# A nanobody against a Nocardioides STAS domain

## The starting interface

Our starting design is a 124-residue nanobody that meets its target, a STAS domain-containing protein from Nocardioides, mainly through CDR3. Every structure and binding effect here is a computed estimate that experiments would have to confirm.

Target: MALVPFVCTYDEGMRTLTLSGDLDEVGAGRLRQQLAAAMVDRSGSLVLDLSAVGSLPSSAVGVIAAARADMRAHFNSLDLVATPGTVASAVLPRYGMSVHAADTRAADHA

Starting nanobody: EVQLVESGGGLVQPGGSLRLSCAASGRTFNIVNVGWYRQAPGKGRELVAGINIEIGLIGYADSVKGRFTISRDNAKNTLYLQMNSLRPEDTAVYYCAFDRKFYRGRIRGHRKYWGQGTLVTVSS

Numbering runs sequentially along each chain, not by an antibody scheme. CDR3 lies across the target's Met14, Ser45 and Val47 and forms salt bridges with its Asp49, Asp79 and Asp108. CDR1 reaches the target's C-terminal tail, and the framework leans on target His74 and Phe75. Each round mutates the incumbent, the best design so far.

## CDR3 and the neighbouring CDR2

We begin with Ile51Leu/Gly109Ala, and predicted affinity is lower. Binder Ile51, in CDR2, only grazes target Phe75, while Gly109, in CDR3, sits lightly against target Met14, Thr16 and Val47. The mutant has no reliable pose, so its contacts cannot tell us which mutation is responsible.

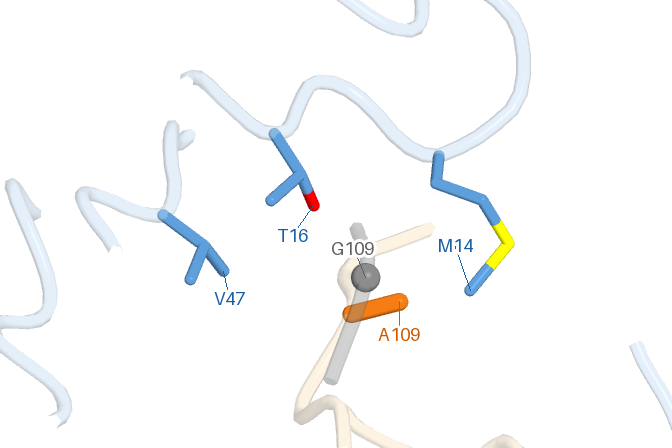
Gly109Ala beside target Met14, Thr16 and Val47, with the old side chain gray, the new one orange and target residues blue. Only one of the repeated predictions is pictured each time, with dashes for its possible hydrogen bonds; some don't hold up in repeat predictions, and the text doesn't count them.

Phe102Val leaves predicted affinity about the same. This CDR3 phenylalanine rests against target Met14 and Asp108, and valine keeps only the methionine contact. Binder Lys112 also loses its hydrogen bond to target Asn76. A smaller hydrophobic group seems sufficient at 102, but the incumbent stays.

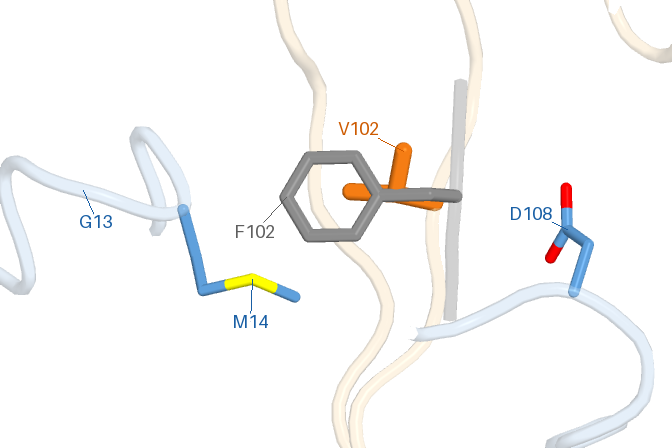
Phe102Val with target Gly13, Met14 and Asp108.

With His110Arg, predicted affinity falls. The CDR3 histidine makes a backbone hydrogen bond with target Met14, lies against Ser45 and hydrogen-bonds to Asp79. Arginine might seem a natural partner for that aspartate, yet no dependable pose emerges. A long, charged side chain may fit poorly where a flat ring sat.

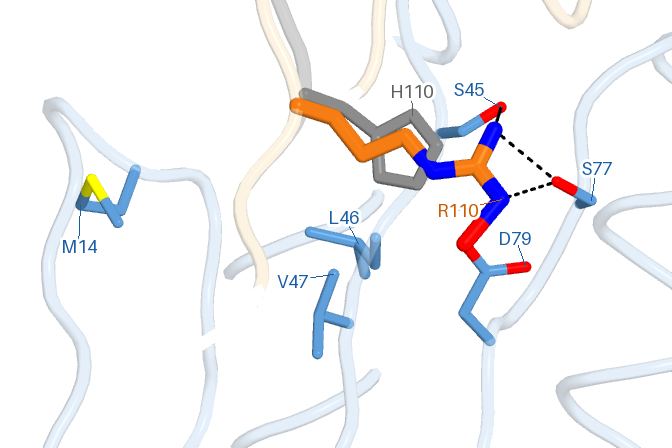
His110Arg among target Met14, Ser45, Leu46, Val47, Ser77 and Asp79.

Arg100His also lowers predicted affinity. In the incumbent, this CDR3 arginine forms a salt bridge with target Asp108. Histidine is shorter and mostly neutral, but the mutant cannot be placed with confidence, so we cannot blame the loss of that bridge.

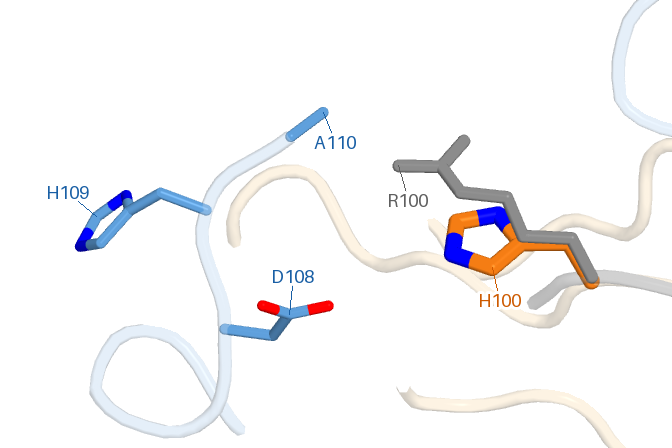
Arg100His near target Asp108, His109 and Ala110.

For Ile55Arg/Lys101Arg, predicted affinity is much higher, and this becomes the incumbent. In CDR3, Lys101 only brushes target Asp108, whereas Arg101 forms a salt bridge with target Asp79, plausibly helped by its broad guanidinium group. In CDR2, position 55 goes from no stable contact to lying against target Arg72, despite their like charges.

The neighbours shift too. Binder Asn33 and Asn52 gain contact with target Phe75, Asn33 trades its hydrogen bond from target Ser45 to Ser77, and CDR1 loses some hold on the tail. Neither mutation can take sole credit.

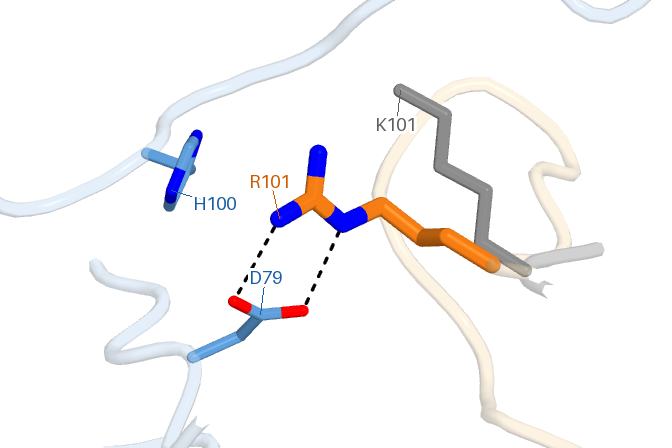
Lys101Arg with target Asp79 and His100.

## The target's strands and the loop around Phe75

Next comes His110Phe, and predicted affinity is far higher. Phenylalanine keeps the backbone hydrogen bond with target Met14 and the contacts with Ser45, Leu46 and Asp79. It gives up the hydrogen bond to Asp79 and adds contact with Val47. Binder Arg104 and Ile107 settle against target Met14, while binder Arg106 loses its bridge to target Asp49.

Taken with the arginine result, this suggests a site that values a flat, nonpolar surface over a polar partner for the aspartate. Phe110 is carried forward.

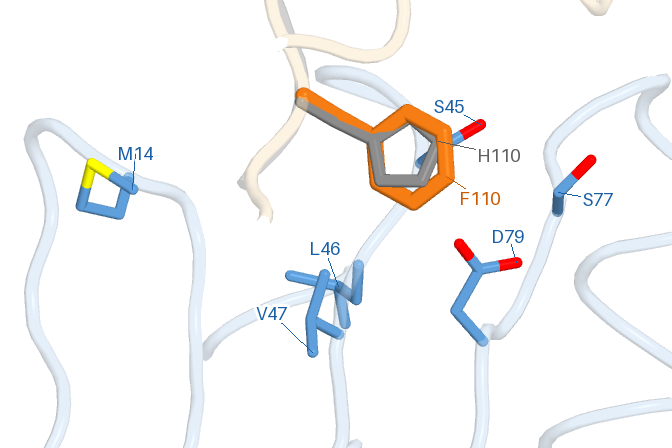
His110Phe among target Met14, Ser45, Leu46, Val47, Ser77 and Asp79.

Asn33Met sends predicted affinity sharply lower. This CDR1 asparagine touches target Phe75 and hydrogen-bonds to Ser77. Methionine contacts Phe75 and Asn76 but loses that bond, and binder Lys112 loses its bond to target Asn76. Extra hydrophobic contact apparently cannot replace a compact polar group here.

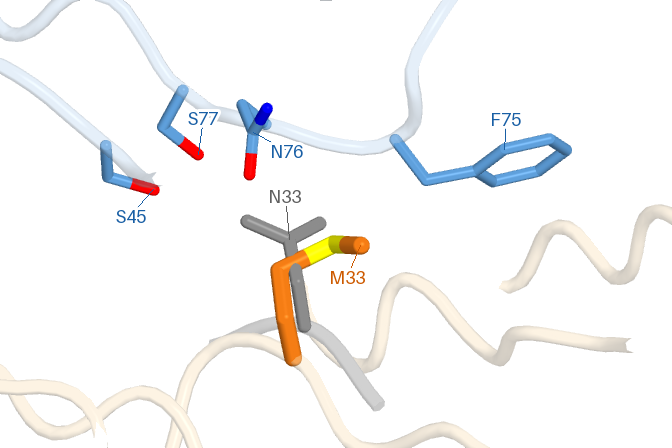
Asn33Met beside target Ser45, Phe75, Asn76 and Ser77.

## The middle of CDR3 and its flanks

The pair Arg106Gly/Ile107Arg raises predicted affinity and becomes the incumbent. Arg106 simply lies against target Asp103, whereas Gly106 makes a backbone hydrogen bond with it. Arg107 keeps isoleucine's contact with target Met14 and adds a salt bridge to Asp11, while binder Phe29 loses touch with target Asp108.

In effect, a positive charge moves one place along CDR3 and finds a partner. Glycine's flexibility may help the loop fit, though we cannot separate the two effects.

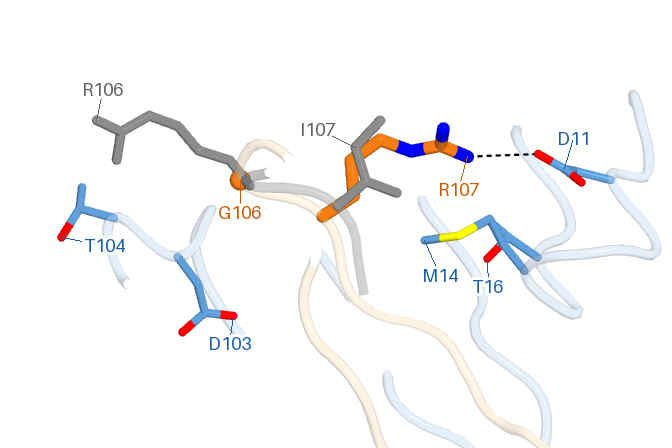
Arg106Gly/Ile107Arg with target Asp11, Met14, Thr16, Asp103 and Thr104.

After Arg100Leu, predicted affinity is essentially unchanged, so we keep the incumbent. Arginine's salt bridge to target Asp108 and hydrogen bond to the His109 backbone disappear, and leucine finds no lasting partner. Binder Glu1 and Tyr103 also lose backbone bonds to the tail, while binder Leu47 and Phe110 gain contacts with target Phe75 and Ser77, respectively.

The bridge therefore looks dispensable in this design, perhaps because the new contacts compensate. Its loss alone would be a poor explanation for the histidine result.

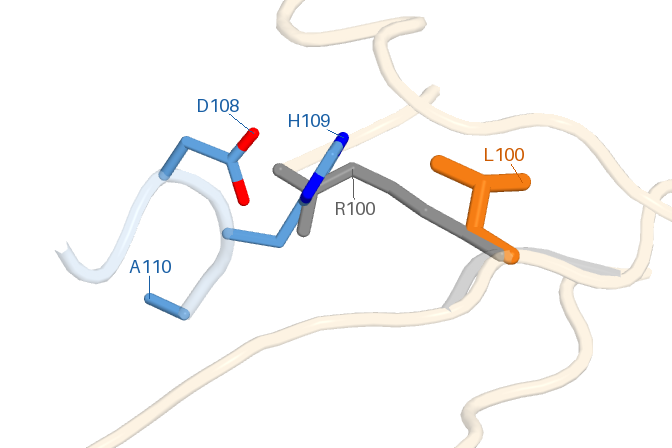
Arg100Leu near target Asp108, His109 and Ala110.

Predicted affinity is lower for Arg100Ile/Lys112Ile. Like leucine, Ile100 makes no stable contact. Toward the end of CDR3, Ile112 exchanges lysine's hydrogen bond to target Asn76 for contact with Ser43. Binder Asn33 switches its bond from target Ser77 to the Phe75 backbone. Since leucine is tolerated at 100, suspicion falls on 112, although isoleucine's branching could matter too.

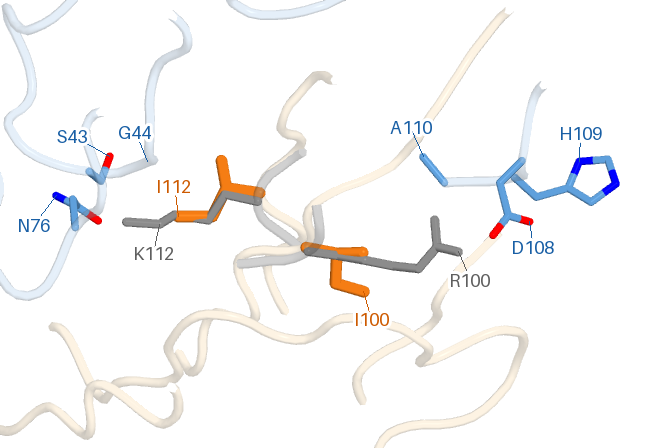
Arg100Ile/Lys112Ile with target Ser43, Gly44, Asn76, Asp108, His109 and Ala110.

Arg108Ile/Lys112Gly brings a steep drop in predicted affinity. Binder Arg108 stretches across target Val47, Val81 and His100 and forms salt bridges with both Asp79 and Asp103. Isoleucine loses both bridges, leaving the His100 contact and a new backbone hydrogen bond to target Thr16. Gly112 has no steady contact, and several bonds to the tail go. Losing the well-connected arginine probably matters, but this pair does not isolate it.

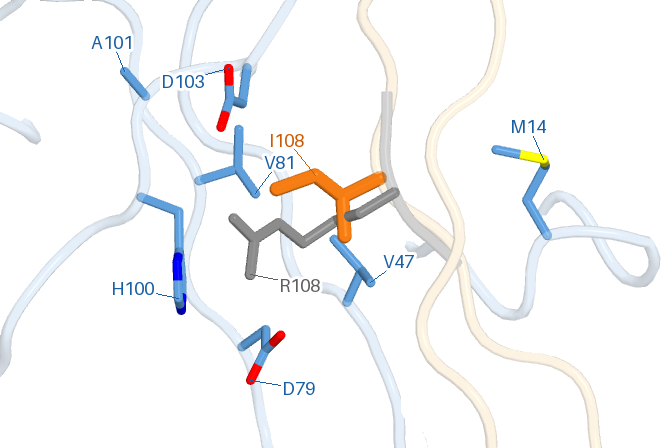
Arg108Ile with target Met14, Val47, Asp79, Val81, His100, Ala101 and Asp103.

## The surface around Ser45 and Asn76

When we try Asn33Lys/Glu54Asp, predicted affinity is far lower. Position 54, in CDR2, hardly reaches target Ser77 with either acid. In this incumbent, Asn33 hydrogen-bonds to target Ser45 and Ser77, while lysine bonds instead to Asn76 and the His74 backbone. Binder Asp99 also loses a bond to target Ser45. As with methionine, a longer side chain at 33 may disturb the bonding around the serines, though Asp54 could contribute.

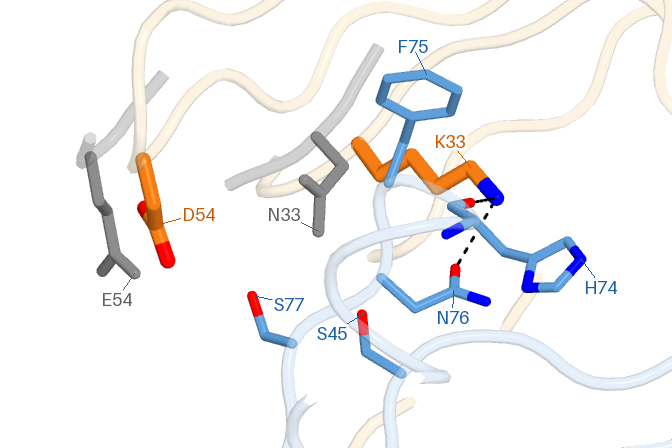
Asn33Lys/Glu54Asp with target Ser45, His74, Phe75, Asn76 and Ser77.

Lys112Thr, on its own, lowers predicted affinity. The shorter threonine hydrogen-bonds to the target's Ser43 backbone instead of Asn76, and new contacts from binder Asp99 and Trp114 do not make up the difference. Lysine's reach or charge seems useful. The Asn76 bond may not be the whole story, since Phe102Val loses it at no evident cost.

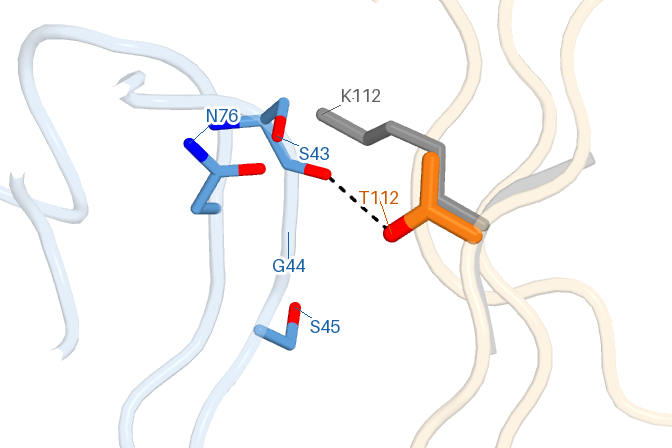
Lys112Thr beside target Ser43, Gly44, Ser45 and Asn76.

## The target's tail and the strands nearby

With Arg100Ser/Gly109Ile, predicted affinity is much lower. Serine loses arginine's bonds to the target's tail. Ile109 presses against target Met14, which glycine only skims, and binder Phe102 loses its own contact with that methionine. Both designs that enlarge Gly109 fare worse, hinting at crowding or backbone strain, but each carries a second mutation.

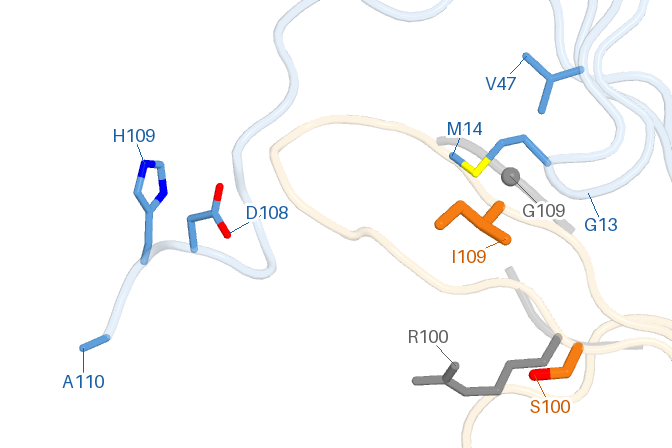
Arg100Ser/Gly109Ile with target Gly13, Met14, Val47, Asp108, His109 and Ala110.

In CDR1, Arg27Gln/Val32His lowers predicted affinity substantially. Gln27 loses arginine's contact with target His109. His32 hydrogen-bonds to target Ser45, which valine scarcely reaches, while binder Asn33 swaps its bond to target Ser77 for bonds to Asn76 and the Phe75 backbone. Binder Glu1 and Arg100 lose hydrogen bonds to the tail. Either the loosened tail or the rearrangement around Asn33 could be responsible.

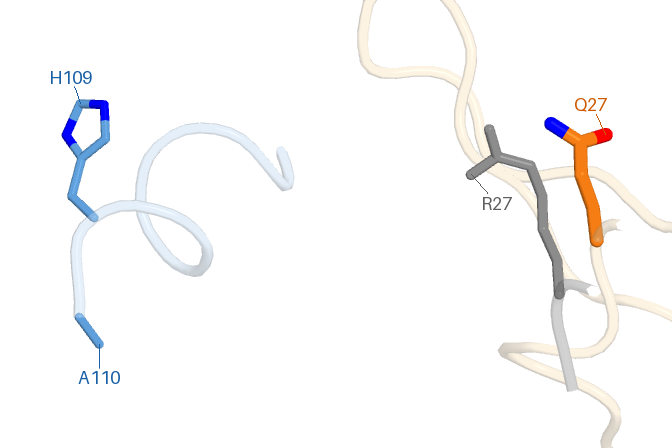
Arg27Gln near target His109 and Ala110.

Gly106Val/Arg108Lys gives a far lower predicted affinity. Valine touches target Ala102 but loses glycine's backbone bond with Asp103. Lysine keeps the salt bridge to target Asp79 and the contacts with Val47 and Val81, and gains a backbone bond to Thr16, but no longer reaches His100 or Asp103. Both links to Asp103 vanish together, so keeping the positive charge is not enough in this pair.

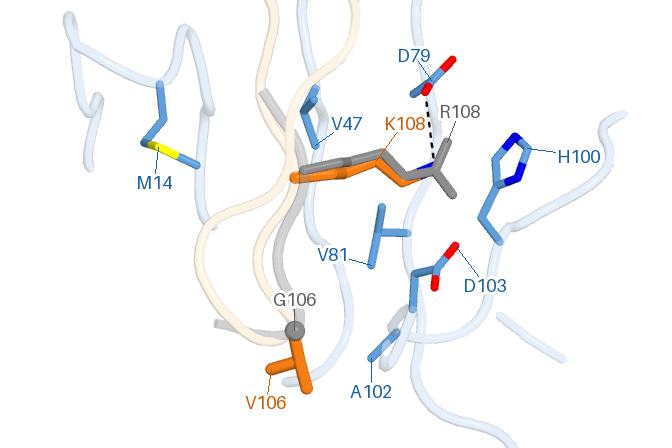
Gly106Val/Arg108Lys with target Met14, Val47, Asp79, Val81, His100, Ala102 and Asp103.

## What this target asks of a binder

The best design carries Ile55Arg/Lys101Arg/Arg106Gly/Ile107Arg/His110Phe. Its interface is modelled with confidence, and its predicted affinity is far higher than that of the starting design.

Final nanobody: EVQLVESGGGLVQPGGSLRLSCAASGRTFNIVNVGWYRQAPGKGRELVAGINIERGLIGYADSVKGRFTISRDNAKNTLYLQMNSLRPEDTAVYYCAFDRRFYRGGRRGFRKYWGQGTLVTVSS

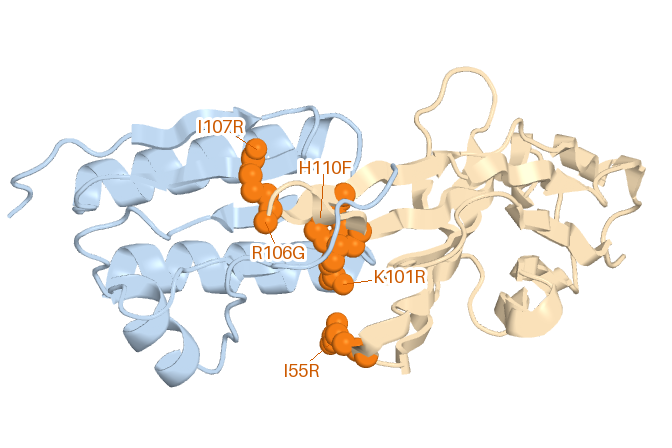
The final complex, with the target pale blue, the binder pale orange and the side chains that differ from the start as orange spheres.

The predictions favor a CDR3 that combines nonpolar contact with well-placed arginines. Binder position 110 does best with phenylalanine, lying over target Ser45, Leu46 and Val47. Binder Arg101, Arg107 and Arg108 pair with the target's Asp79, Asp11, and both Asp79 and Asp103, respectively, although each is tested only alongside another mutation.

Around that core, the models prefer a compact amide at binder 33, lysine at 112 and, less certainly, glycine at 106 and 109. Valine at 102 and leucine at 100 are each tolerated. The predictions argue against arginine at 110, histidine at 100, longer side chains at 33 and shorter ones at 108 or 112.